Engineer: The target is an SMI1/KNR4 family protein from Chryseobacterium, possibly just one domain, and the site spans helices, strands and loops.

Target sequence: MDIQYLKVMKNNPLVGEEENEGITKQQITEMEAFANHKFPDAYREFLYLGGHNNNVTQFSDSSSYLFYQKLRKSVNLVLQEDDFKIEKDFWVVAALDGGQQFDFFFYDEGENPPIYYYCSYLGEFDDNISGEGPGIKKISDSFTKYVEKRIKAHKS

Starting minibinder, 66 residues: GFSLAFKYTVYKIAKEVSPTLTNAELKDRLRELFDKYKDDFGAKDDEATKERFVQILFEIFYRIFN

How do they meet?

Analyst: Mainly through the binder's third helix, which runs from target F59 and L96 to L122 and F125, also touching K149, R150 and A153. All structures and binding effects here are computed, not measured.

Engineer: What would you expect the binder edits K7S+I64A to do to binding?

Analyst: Probably weaken it greatly. No reliable pose emerges. K7 only grazes the target, whereas I64 rests against target L122 and F125. Alanine may leave that hydrophobic patch uncovered, though neither edit is isolated.

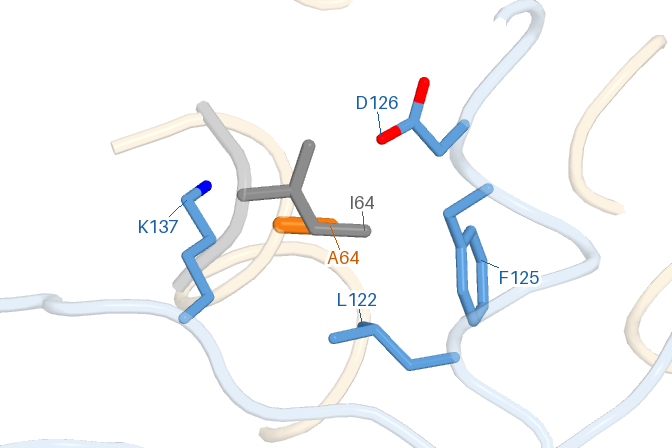
I64A near target L122 and F125, with the old side chain gray, the new one orange and target residues blue. The close-ups each come from a single predicted structure, whose polar contacts are dashed; the text goes by what most predictions agree on, which may be fewer bonds.

Engineer: Would K27L+N66Q be expected to raise or lower binding relative to the starting design?

Analyst: It is predicted to lower it. The backbone of binder N66 hydrogen-bonds to target K149, which glutamine hardly reaches, so the binder's end may lose an anchor. Position 27, in helix 2, makes little contact either way.

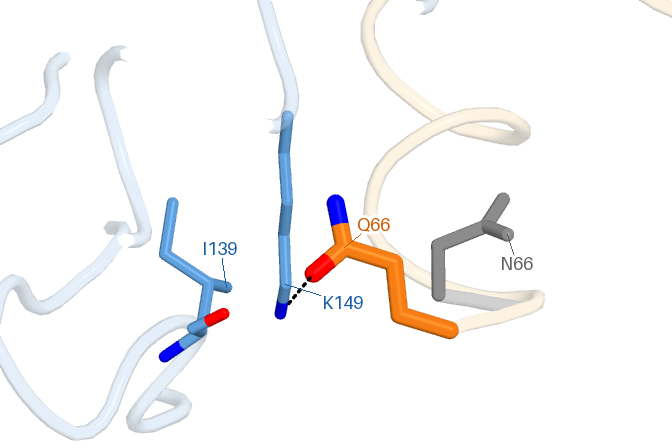
N66Q beside target I139 and K149.

Engineer: Would K44D+F58Y help or hurt the interaction?

Analyst: Hurt, by prediction. Loop position 44 has no lasting contact. Binder F58 lies against target A153, while tyrosine meets target F59 instead. The added hydroxyl may suit that small nonpolar spot poorly.

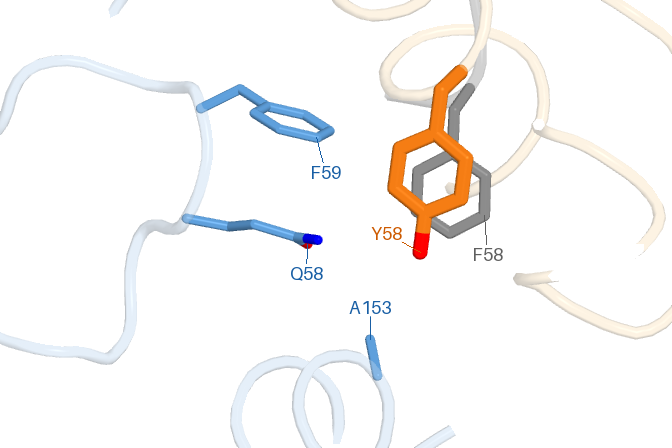
F58Y with target Q58, F59 and A153.

Engineer: Would F61I+I64L hurt the binder's grip?

Analyst: Yes, the predicted loss is large, and the binder has no dependable placement. Both original residues touch target F125. The replacements are still hydrophobic, which suggests that shape matters too.

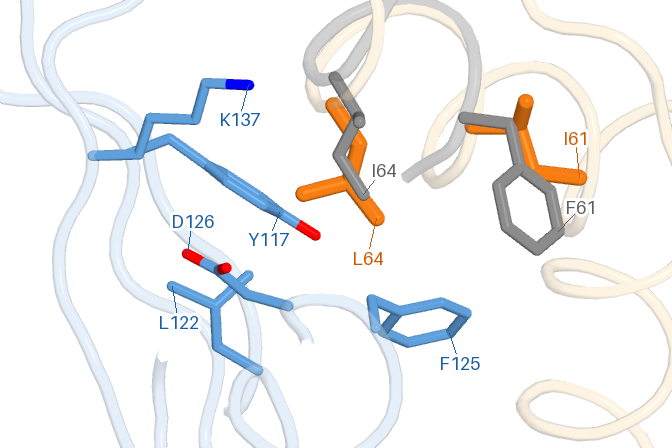
F61I and I64L near target L122 and F125.

Engineer: What do you expect from V17K+Q55R?

Analyst: Stronger binding is predicted, so this becomes the best design so far. Position 17 stays off the interface, and R55 lies against target F59 as glutamine did. Arginine can pair well with an aromatic ring, but the pose also shifts: binder L4 gains target Y121, E124 and F125, while binder F2 leaves target D97 and binder I60 leaves target Q101. Neither edit alone can take the credit.

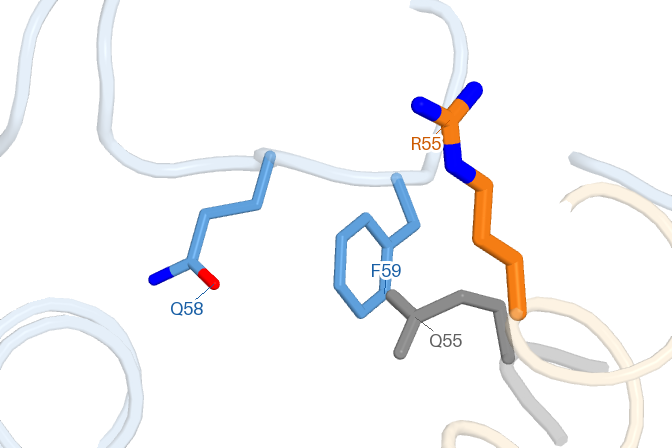
Q55R beside target Q58 and F59.

Engineer: Against that design, is E16A+Y62F predicted to raise or lower binding?

Analyst: It is expected to lower it sharply, with no trustworthy pose. Binder Y62 touches target K149, R150 and A153 and hydrogen-bonds to the K149 backbone. Phenylalanine lacks the hydroxyl for that bond, but E16A could also matter, although E16 has no stable target contact.

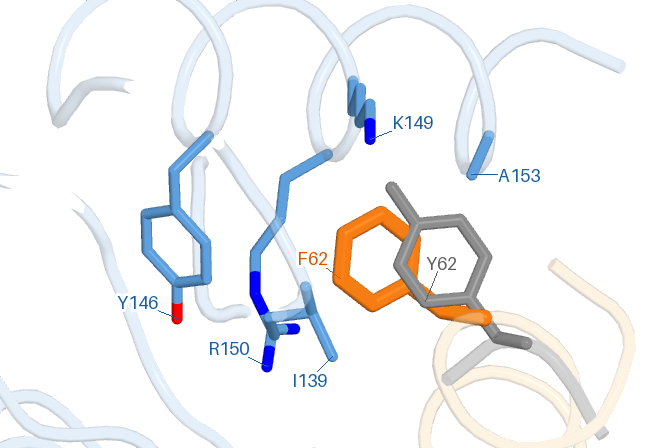
Y62F near target K149, R150 and A153.

Engineer: Does I60L+Y62F help or hurt?

Analyst: It is predicted to help, and both edits carry forward. Binder L60 keeps target Y121 and F125, F62 keeps target K149, R150 and A153, and binder K7 now reaches target F125. Leucine may fit the aromatic pair better. The hydroxyl at 62 is dispensable here, so its loss alone does not explain the previous trial.

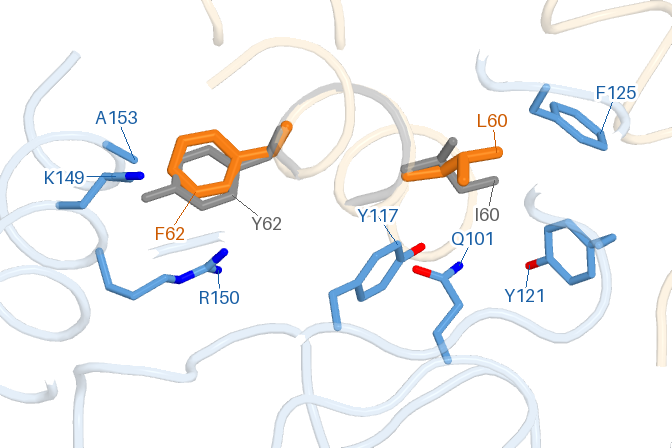
I60L and Y62F with target Y121, F125, K149, R150 and A153.

Engineer: Would I56F+F62R loosen the grip?

Analyst: Yes, severely in the prediction. Binder F56 keeps isoleucine's contact with target D97 and its backbone hydrogen bond to target Q101, and adds target L96. But R62 gives up the ring's packing and brings a positive charge near target R150, a plausible source of repulsion.

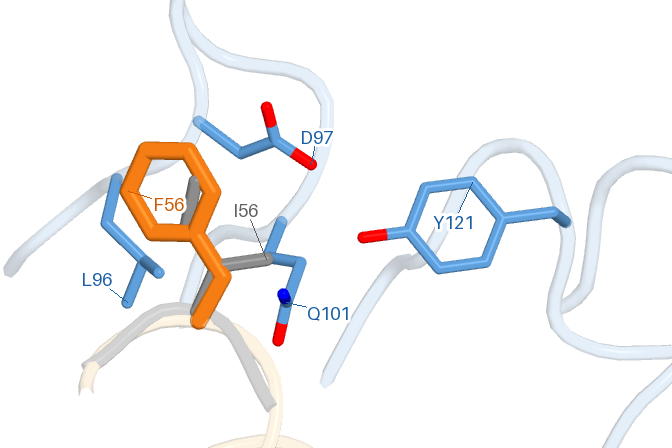
I56F among target L96, D97, Q101 and Y121.

Engineer: What is E59Q+F62P expected to do to binding?

Analyst: Probably weaken it substantially. Neutral glutamine loses binder E59's salt bridge to target R150. Proline at 62 holds no contact and may distort helix 3, which would fit binder I64 coming away from target L122 and F125.

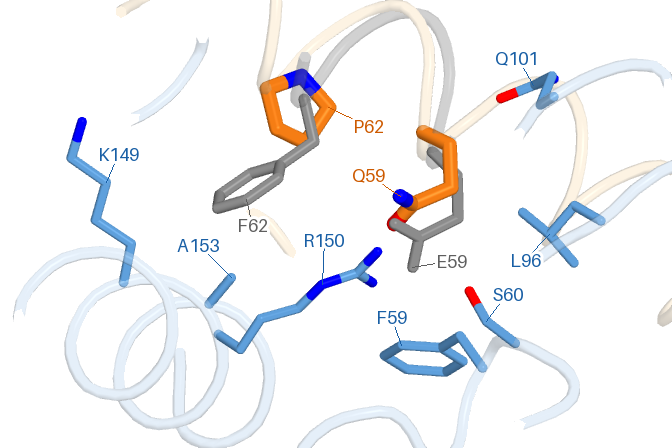
E59Q and F62P with target F59, L96, K149, R150 and A153.

Engineer: Compared with the best design so far, would Y8R+I56A be expected to raise or lower binding?

Analyst: Lower it, according to the prediction. Binder R8 touches target F125 as tyrosine did and adds a hydrogen bond to the target E124 backbone. A56 retains target D97 and Q101, though binder I64 loses its backbone bond to target K137. Alanine may bury less surface, but the contacts leave the cause unclear.

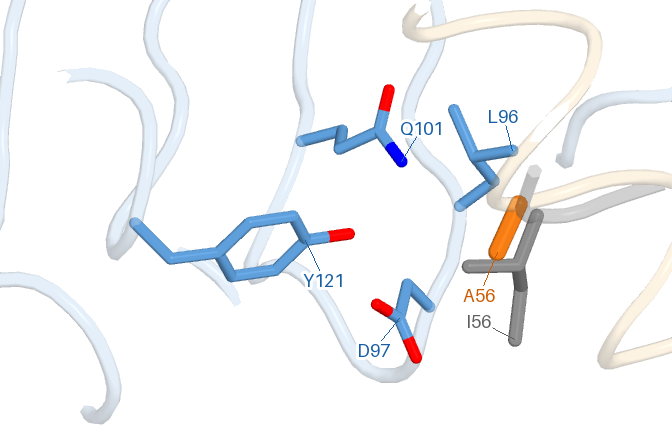
I56A near target L96, D97, Q101 and Y121.

Engineer: Does L4V+N66D help or hurt?

Analyst: Hurt, as modelled. In helix 1, the shorter valine keeps target Y121 but misses E124 and F125. Binder D66 loses the backbone bond to target K149, despite having the opposite charge. Either loss could contribute.

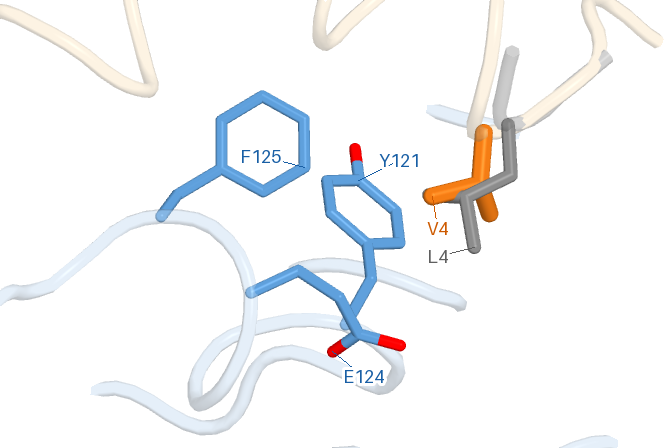
L4V beside target Y121, E124 and F125.

Engineer: Would Y8P+N23G cost any grip?

Analyst: Yes, a great deal is the prediction. Binder P8 loses target F125, and G23 loses asparagine's hydrogen bond to target S156. Proline may disrupt helix 1, since binder L4 lets go while V10, Y11 and A14 make new contacts.

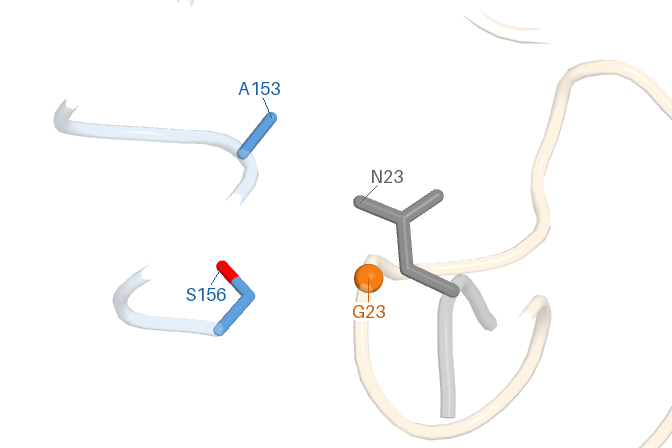
N23G near target A153 and S156.

Engineer: What would you expect of I56L+L60R?

Analyst: Much weaker predicted binding, with no credible pose. The edit at 56 is conservative, whereas arginine puts a long, charged side chain where leucine meets target Y121 and F125. That seems the likelier cause.

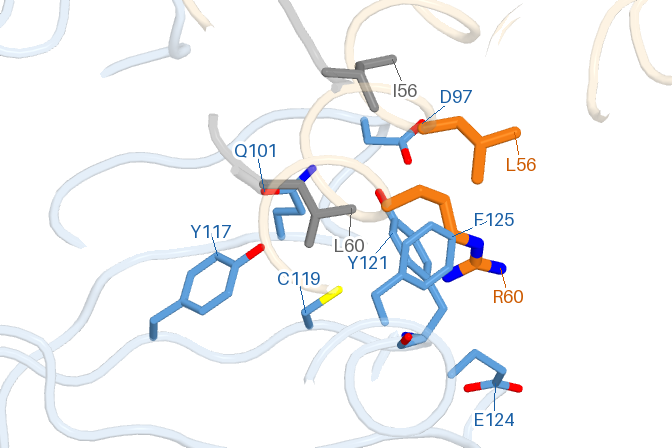
I56L and L60R laid onto the earlier design's pose, near target D97, Q101, Y121 and F125.

Engineer: Does K15H+E59V move predicted binding up or down?

Analyst: Far down, most likely. Two salt bridges disappear: binder K15 to target D127, and binder E59 to target R150. Valine still touches target L96, but nonpolar contact probably cannot replace charge pairing. Both replacements at 59 lose that bridge, though always alongside another edit.

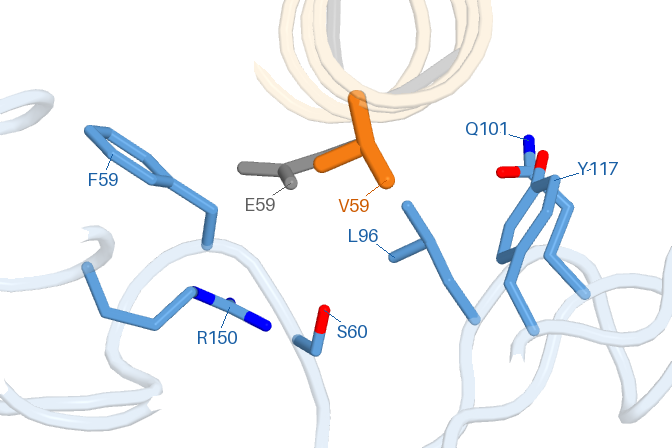
E59V with target F59, L96 and R150.

Engineer: Is L4M+I64L a help or a hindrance?

Analyst: A predicted hindrance. Binder M4 keeps target Y121 and F125 but drops E124. L64 keeps target F125 and D126 but loses L122 and the backbone bond to K137. Isoleucine's branching may fit this corner better, consistent with the earlier edits at 64.

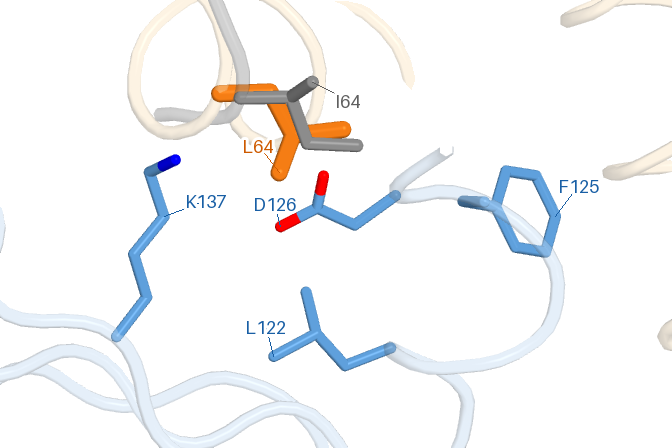
I64L among target L122, F125, D126 and K137.

Engineer: Would Y11I+I56N weaken the hold?

Analyst: Yes, it is expected to. Binder N56 adds a hydrogen bond to target D97, but I11 loses tyrosine's bond to the target F125 backbone, and binder L4 and K7 both leave that ring. The new polar contact apparently does not offset the rearrangement of helix 1.

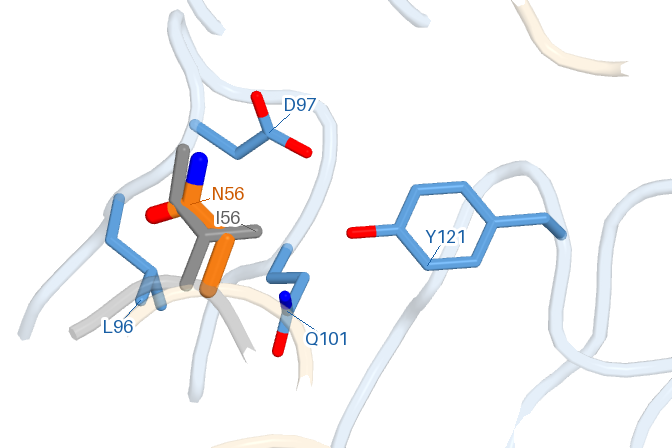
I56N beside target L96, D97, Q101 and Y121.

Engineer: Which design is best overall?

Analyst: The one carrying V17K+Q55R+I60L+Y62F. It is predicted to bind far better than the start, with a confidently modelled interface.

Final sequence: GFSLAFKYTVYKIAKEKSPTLTNAELKDRLRELFDKYKDDFGAKDDEATKERFVRILFELFFRIFN

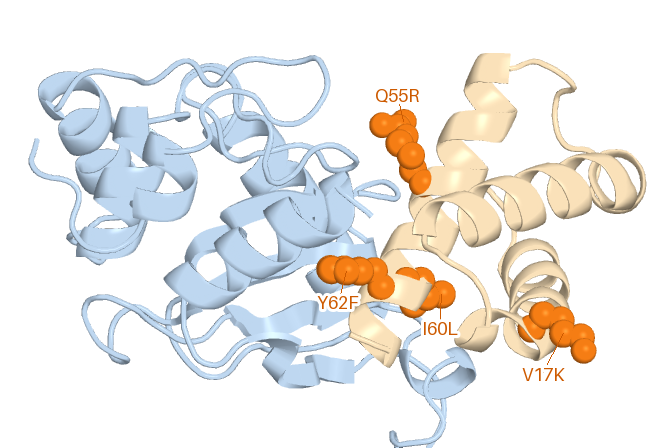
The final complex, with the target pale blue, the binder pale orange and side chains that differ from the start as orange spheres.

Engineer: So what does this target want from a binder?

Analyst: The predictions favor close hydrophobic cover of target Y121, L122 and F125, supplied by binder L4, L60 and I64, with aromatic Y8 and Y11 alongside. Binder position 62 suits an aromatic ring against target K149, R150 and A153. Binder R55 lies on target F59, and I56 sits by target D97 and Q101.

Around these, the favored design pairs charges: binder E59 with target R150, K15 with target D127, K7 with target D97, and R63 with target D103. Binder N23 and the N66 backbone add hydrogen bonds to target S156 and K149.

Since every edit comes paired, single-position lessons remain inferences. Still, the predictions argue against arginine at binder 60 or 62, proline in the contacting helices, removing the charges at 15 and 59, and shrinking or reshaping L4 and I64.